Antibody Fv mutants against an anti-sigma factor antagonist

The target was an anti-sigma factor antagonist from Actinomycetes: MGLWVGSEVFNGWRVVAVVGELDFDTVPMLATRLEEDVTGGWAVLDLGGVTFMTSAGLALLLEWHRRLAEKGGALRIAAPQAQVLRLFALADVVHVLDVRGTTQEACG

The starting Fv, with heavy and light chains each numbered sequentially: VH: QVQLVQSGAEVKKPGASVKVSCKASGYPFIFSSIHWVRQAPGQGLEWMGRIQINNGDTKYAPRLQDRVTMTRDTSTSTVYMELSSLRSEDTAVYYCARFGWFTSPGEPPEDYWGQGTTVTVSS VL: DVVMTQSPLSLPVTLGQPASISCKSSQSLVDESGITELNWFQQRPGQSPRRLIYKLSKRDSGVPDRFSGSGSGTDFTLKISRVEAEDVGVYYCMQSLQFPYTFGQGTRLEIK

The predicted pose of the binder on its target:
């Protein structure tokens, strides 16, 4: 299976790193990790290791963006690869998802 | 299988430097962080710092920040920890570690530690 | 720096009996998202450390369910429900909320 997930705290942000492909088969695994690791507050989803993402992956990101905003926090997206950025652009969500070039910038 | 293999034991004089290597295999190295932890004889564990592999960013323990440097070589999947201006109290076993935060489907995380590198500082 | 204080420092235990190790932090280890960044490590004689517990109460892969972690924002406990011979070693708590990460002094568990 091609999904790895981990987390740490950096500058007060919960950083969740994701490595692999986010598609219909793997998104439930990431959702489970997010439910366990991100219960509110400020989180960064580091997508630097995500090589492929479908609309299912995007839907999960938007759901968690909404959830954290409702709890008074925020979700930021760090380091998406070009193919993931193209998905964001095609879905017209670049202005919705707070995208930063690096994890360090996202935690700033 | 995930492995962290460290360079061999070192004997150094006060004032010298030591550079310990930690070669990683069996996992997506570029997207990880490697921590260094040391343990003086008969003592507990002391966190020294960590390096994010993808960008080279470091955080060091403030007590060591003037003397420690961590680097990585992504082409060889190797992390280096260099400690300068060695003192006798730097005698310790030095460990590299990847704390277990990548999960296979349905499995808990697993941490990995190098075997340790003994550095002895004596006159 | 966050100071981590363990007690007891030496813990002789009868085989098959429970053991409990306490750890106290100088400040809350709860992050902005409500997660407690408290970890427990085991170091068996002559070996590298190994993580047992992360995020207060979650077990790492391969860790027997006789190990459990619990606590509140500053007071934490590692419990071993029935001590086995393989549990001999030193146990460390560690906070990972902020840099520098800091360990407790260690608790040496021995079979009496």
């Amino acid at each position: 299976m091609g999904l790895w997930v981990g987390s740490e705290v950096f500058n007060g942000w919960r950083v969740v790193a994701v490595v692999g492909e986010l598609d219909f088969d793997t998104v439930p695994m990431l959702a489970t990790r997010l439910e366990e690791d991100v219960t509110g507050g400020w989180a960064v989803l580091d997508l630097g290791g995500v090589t492929f993402m479908t609309s299912a992956g995007l839907a999960l990101l938007l759901e968690w963006h909404r959830r954290l905003a409702e709890k008074g926090g925020a979700l930021r997206i760090a380091a998406p690869q070009a193919q993931v950025l193209r998905l964001f652009a095609l879905a017209d969500v670049v202005h919705v998802l707070d995208v930063r070039g690096t994890t360090q910038e996202a935690c700033g | 299988q995930v492995q962290l293999v460290q360079s061999g034991a070192e004997v150094k004089k006060p004032g010298a430097s030591v550079k310990v290597s930690c070669k990683a295999s069996g996992y997506p190295f570029i997207f990880s962080s490697i921590h260094w932890v040391r343990q003086a004889p008969g003592q507990g564990l002391e966190w020294m710092g960590r390096i994010q592999i993808n960008n080279g960013d470091t955080k060091y323990a403030p007590r060591l920040q003037d003397r420690v440097t961590m680097t990585r070589d992504t082409s060889t999947s190797t992390v280096y920890m260099e400690l300068s201006s060695l003192r006798s109290e730097d005698t310790a076993v030095y460990y590299c570690a990847r704390f277990g935060w990548f999960t296979s489907p349905g499995e808990p995380p697993e941490d990995y530690w190098g075997q340790g590198t003994t550095v002895t500082v004596s006159s | 720096d966050v100071v981590m204080t363990q007690s007891p420092l030496s813990l002789p235990v009868t085989l098959g009996q429970p053991a409990s190790i306490s750890c106290k932090s100088s400040q809350s280890l709860v992050d902005e998202s409500g997660i407690t960044e408290l970890n427990w490590f085991q170091q068996r004689p002559g070996q590298s450390p190994r993580r047992l517990i992360y995020k207060l109460s979650k077990r790492d892969s391969g860790v027997p369910d006789r190990f459990s972690g619990s606590g509140s924002g500053t007071d934490f406990t590692l419990k071993i429900s029935r001590v086995e011979a393989e549990d001999v070693g030193v146990y460390y708590c560690m906070q990972s909320l902020q840099f520098p990460y800091t360990f407790g002094q260690g608790t040496r568990l021995e079979i009496k």

Every structure and binding effect described here was predicted by computation, not measured.

1. Valine in place of heavy Phe31, in CDR-H1, was predicted to strengthen binding. The phenylalanine had lain against target Val19, Gly48 and Gly49. Valine gave up the two loop glycines, kept Val19 and picked up target Trp4, so a compact, branched side chain may have fitted better against these two hydrophobic strand residues. This mutant replaced the starting Fv as the reference, the best design so far, on which each new swap was made and judged.

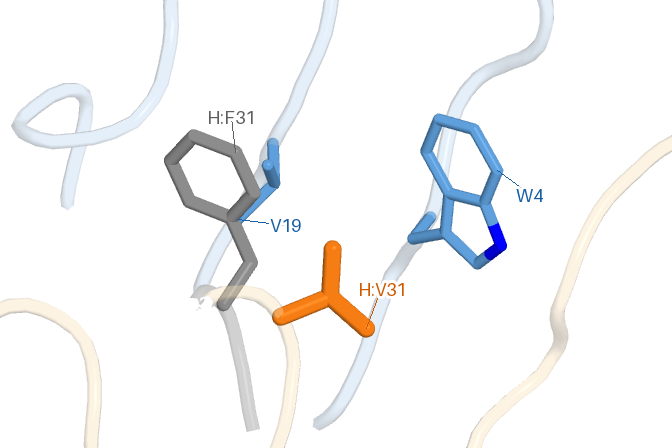
Valine (orange) in place of heavy Phe31 (gray), with target Trp4 and Val19 in blue and the old binder overlaid on the new pose. Dashes in these pictures mark polar contacts in a single prediction; the text goes by what most predictions agree on, which may be fewer bonds.

2. Isoleucine in place of heavy Trp101, in CDR-H3, was predicted to weaken binding, and the tryptophan stayed. Its indole had covered target Trp4, Val5, Gly6 and Ala17, whereas isoleucine only grazed the first three. Glycine and alanine leave a strand surface fairly flat, which probably suited a broad ring better than a short aliphatic group. A new contact between heavy Ile30 and target Val19 evidently did not make up the loss.

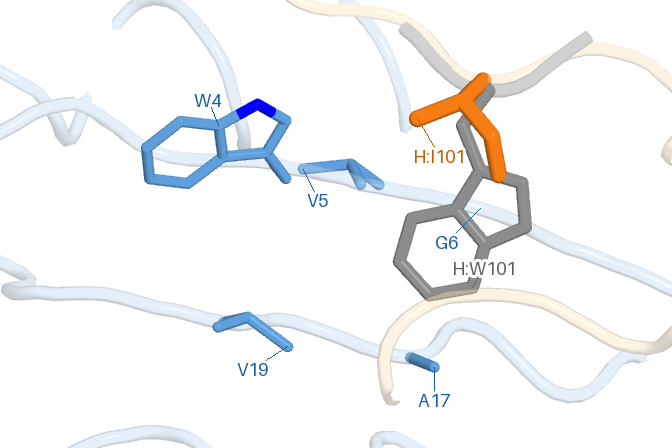
Isoleucine in place of heavy Trp101, with target Trp4, Val5, Gly6, Ala17 and Val19.

3. With leucine in place of light Glu37, in CDR-L1, predicted binding weakened sharply, and the swap was dropped. The glutamate had rested against target Val9 and formed a salt bridge with target Arg14. The mutant could not be placed reliably on the target, so its contacts were unknown. Leucine might suit a neighboring valine but cannot pair with an arginine, making the lost charge the likely cause.

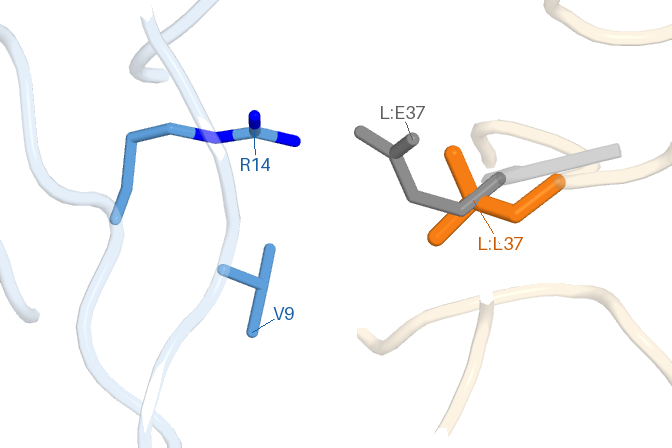
Leucine in place of light Glu37, with target Val9 and Arg14.

4. Serine in place of light Glu32, also in CDR-L1, strengthened predicted binding and gave the new reference. The glutamate had only brushed target Trp42. Serine sat against target Gly41 and hydrogen-bonded to the Trp42 backbone, suggesting that a short hydroxyl side chain could reach main-chain atoms that the long carboxylate had not used. A hydrogen bond also appeared elsewhere, between heavy Asp57 and target Gln104.

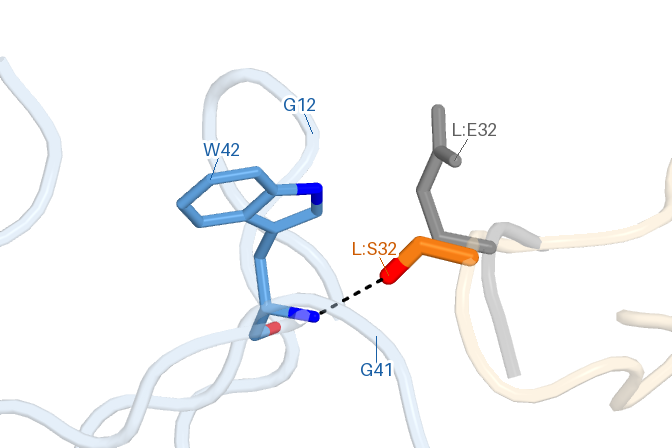
Serine in place of light Glu32, with target Gly12, Gly41 and Trp42.

5. Phenylalanine in place of heavy Asn54, in CDR-H2, was predicted to strengthen binding, and this mutant became the reference. Asparagine had made only glancing contact with target Asp46. The ring spread over target Ala17, Val19, Gly48 and Gly49, including the glycines that heavy Phe31 had once covered, and burying this patch plausibly explained the gain. Elsewhere, light Ser33 gained a hydrogen bond to the backbone of target Thr39, and light Phe99 met target Glu8. On the other hand, the heavy Asp57 hydrogen bond disappeared, and light Lys55 came near the like charge of target Arg33.

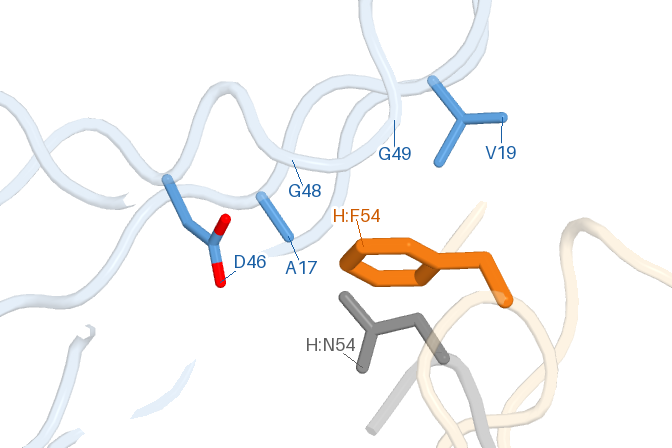
Phenylalanine in place of heavy Asn54, with target Ala17, Val19, Asp46, Gly48 and Gly49.

6. Asparagine in place of heavy Ser104, in CDR-H3, left predicted binding about the same, so the reference stood. Serine had skimmed target Leu3, Trp4 and Met29, and asparagine was just as loosely engaged with target Leu3 and Arg33. Neither small polar side chain seemed to contribute much, and an added contact between light Ile35 and target Arg14 brought no evident benefit.

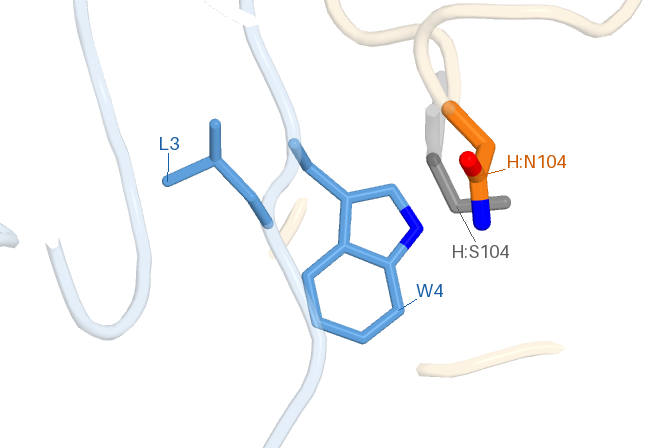
Asparagine in place of heavy Ser104, with target Leu3 and Trp4.

7. Asparagine in place of light Asp31, in CDR-L1, was predicted to weaken binding greatly and was not kept. The aspartate had formed a salt bridge with target Arg14, and no dependable model of the mutant complex emerged. Because asparagine keeps nearly the same size and shape while removing the charge, the result pointed to electrostatics. Together with the light Glu37 swap, it suggested that Arg14 needed both acidic partners.

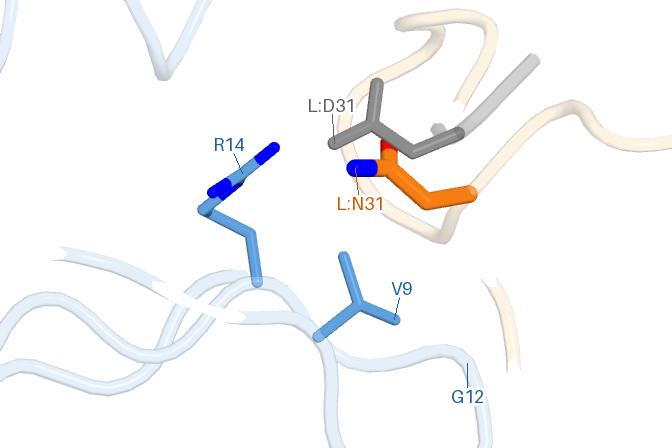
Asparagine in place of light Asp31, with target Val9, Gly12 and Arg14.

8. Isoleucine in place of heavy Pro105, in CDR-H3, made no appreciable difference to predicted binding, and proline was retained. Proline had leaned on Met29 in a target helix, which isoleucine scarcely reached. Meanwhile, neighboring heavy Ser104 settled against target Leu3 and formed a main-chain hydrogen bond with it. The loop may simply have traded one modest interaction for another.

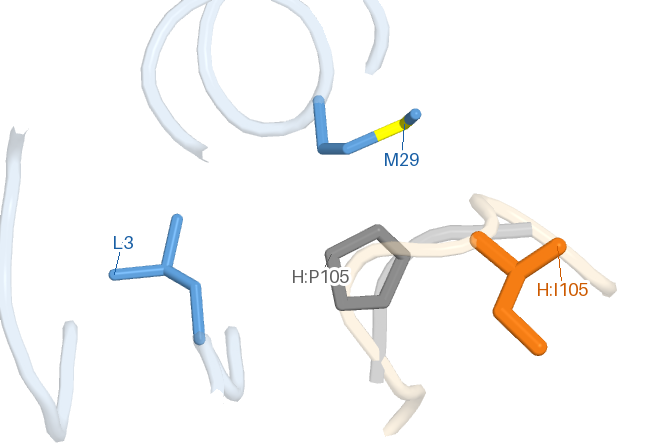
Isoleucine in place of heavy Pro105, with target Leu3 and Met29.

9. With phenylalanine in place of light Leu97, in CDR-L3, binding was predicted to hold level, and the reference kept its leucine. Both side chains lay against target Val9, and the larger ring found no further partner. Light Ile35 again picked up target Arg14 to no clear effect. Leucine apparently already supplied the hydrophobic contact available here.

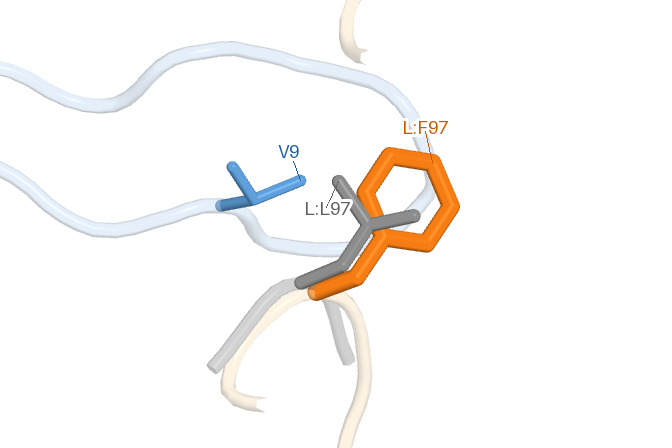
Phenylalanine in place of light Leu97, with target Val9.

10. Histidine in place of light Ile35, in CDR-L1, weakened predicted binding severely, so isoleucine stayed. It had been in contact with target Asp37, but the mutant's position on the target was too uncertain to interpret. A polar, flat imidazole may have fitted poorly beside the salt bridges to target Asp37 and Arg14, although the old contact alone did not explain so large an effect.

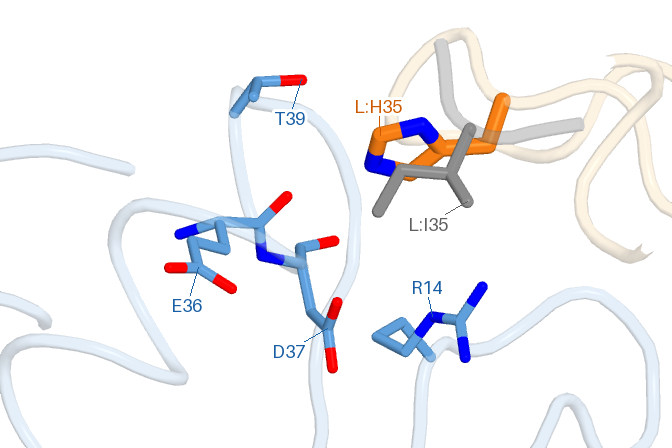
Histidine in place of light Ile35, with target Arg14, Glu36, Asp37 and Thr39.

11. Arginine in place of heavy Phe54 was predicted neither to strengthen nor to weaken binding noticeably, and phenylalanine remained in the reference. Arginine exchanged the ring's contacts with target Ala17, Val19, Gly48 and Gly49 for a salt bridge to target Asp46. Heavy Gln52 gained a hydrogen bond to target Glu8, while light Phe99 lost touch with that residue and light Ser33 lost its bond to the backbone of target Thr39. The position thus seemed to allow two comparable solutions, covering the nonpolar patch or pairing with the acid beside it.

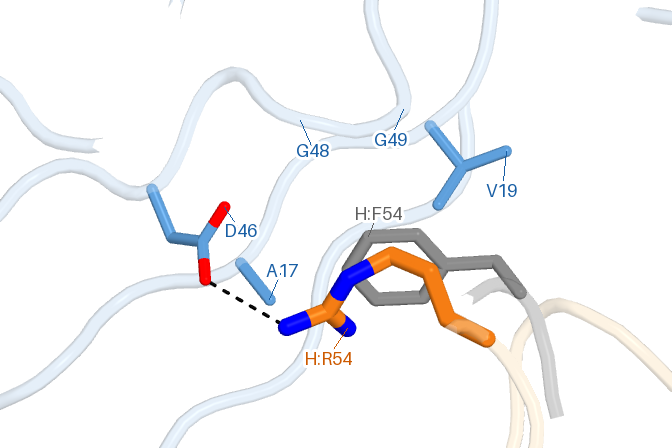
Arginine in place of heavy Phe54, with target Ala17, Val19, Asp46, Gly48 and Gly49.

12. Phenylalanine in place of heavy Pro105 left predicted binding essentially unchanged and was not adopted. The aromatic ring met target Met29, as proline had, and added nothing else. Since proline, isoleucine and phenylalanine all fared alike, neither backbone rigidity nor extra bulk appeared decisive at this point in CDR-H3.

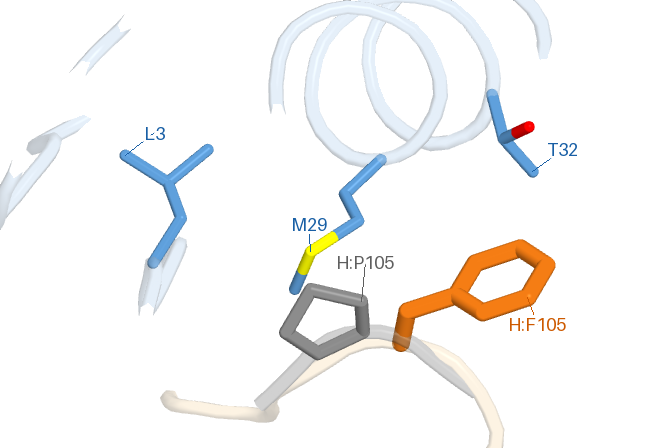
Phenylalanine in place of heavy Pro105, with target Leu3, Met29 and Thr32.

13. For histidine in place of heavy Gln52, in CDR-H2, the prediction was little change in binding, and glutamine stayed. Glutamine had been at the edge of contact with target Glu8 and Ala17, and histidine only grazed Glu8. There was probably little to lose here, and the imidazole made no firm interaction of its own.

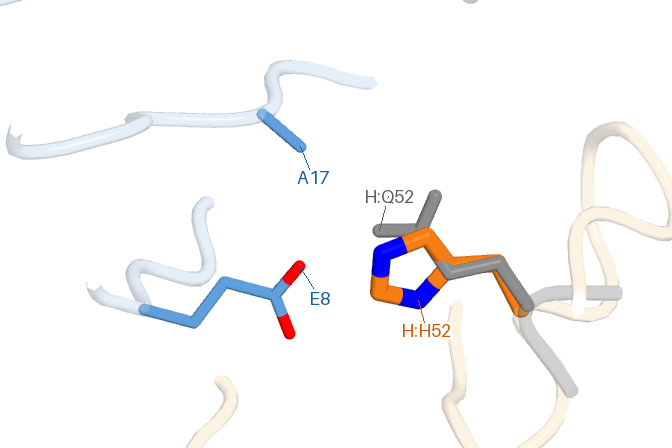
Histidine in place of heavy Gln52, with target Glu8 and Ala17.

14. Methionine in place of light Ser33, in CDR-L1, was predicted to weaken binding by a wide margin, and the reference was kept. Serine had hydrogen-bonded through its own backbone to target Thr39, and through its hydroxyl to the backbone of target Thr39 and Gly40. The mutant gave no trustworthy bound arrangement. Methionine lacks the hydroxyl and is much longer, so it probably both removed hydrogen bonds and crowded the target loop.

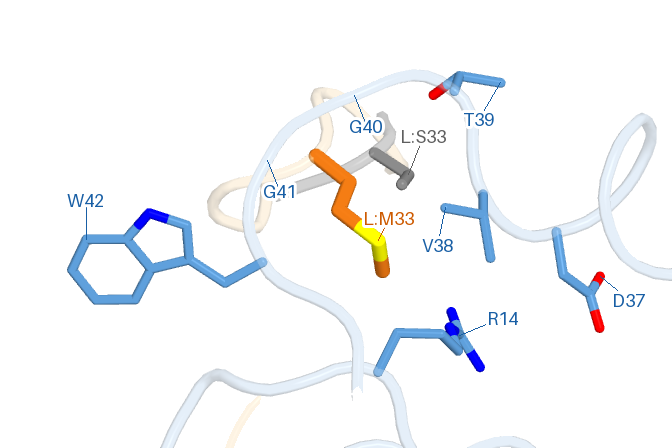
Methionine in place of light Ser33, with target Arg14 and the stretch from Asp37 to Trp42.

The best design overall was the fifth mutant, which carried heavy Val31, light Ser32 and heavy Phe54. It was predicted to bind far more strongly than the starting Fv, and its interface was modelled with confidence.

Its sequence: VH: QVQLVQSGAEVKKPGASVKVSCKASGYPFIVSSIHWVRQAPGQGLEWMGRIQIFNGDTKYAPRLQDRVTMTRDTSTSTVYMELSSLRSEDTAVYYCARFGWFTSPGEPPEDYWGQGTTVTVSS VL: DVVMTQSPLSLPVTLGQPASISCKSSQSLVDSSGITELNWFQQRPGQSPRRLIYKLSKRDSGVPDRFSGSGSGTDFTLKISRVEAEDVGVYYCMQSLQFPYTFGQGTRLEIK

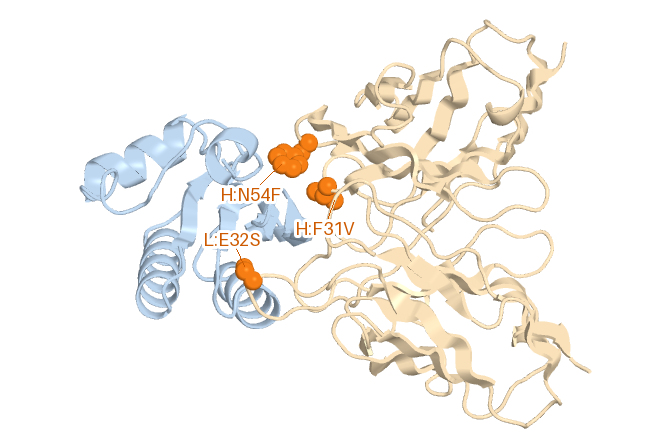
The whole final complex, with the target in pale blue, the binder in pale orange and the side chains that differ from the start as orange spheres.

On the light chain, the predictions favored a closely matched CDR-L1. It carried acids at light 31 and 37 to pair with target Arg14, serines at light 32 and 33 to hydrogen-bond with the target backbone from Thr39 to Trp42, and isoleucine at light 35 against target Asp37.

On the heavy chain, they favored hydrophobic cover for the target's strand surface around Trp4, Ala17 and Val19. That meant a compact valine at heavy 31 and phenylalanine at heavy 54, where an arginine reaching target Asp46 did about as well. Tryptophan was preferred to isoleucine at heavy 101, although in the final model it was neighboring heavy Phe102 that lay against target Ala17. That model also had salt bridges from heavy Arg50 to target Glu8 and from light Lys55 to target Asp37, plus a main-chain hydrogen bond from heavy Thr103 to target Val5, none of which was tested by a swap.

Heavy 52, 104 and 105 and light 97 tolerated the swaps tried without benefiting from them. The changes to avoid, by these predictions, were neutralizing either acid facing target Arg14, putting histidine at light 35, replacing light Ser33 with a long nonpolar side chain, and trading the broad ring at heavy 101 for a smaller aliphatic group.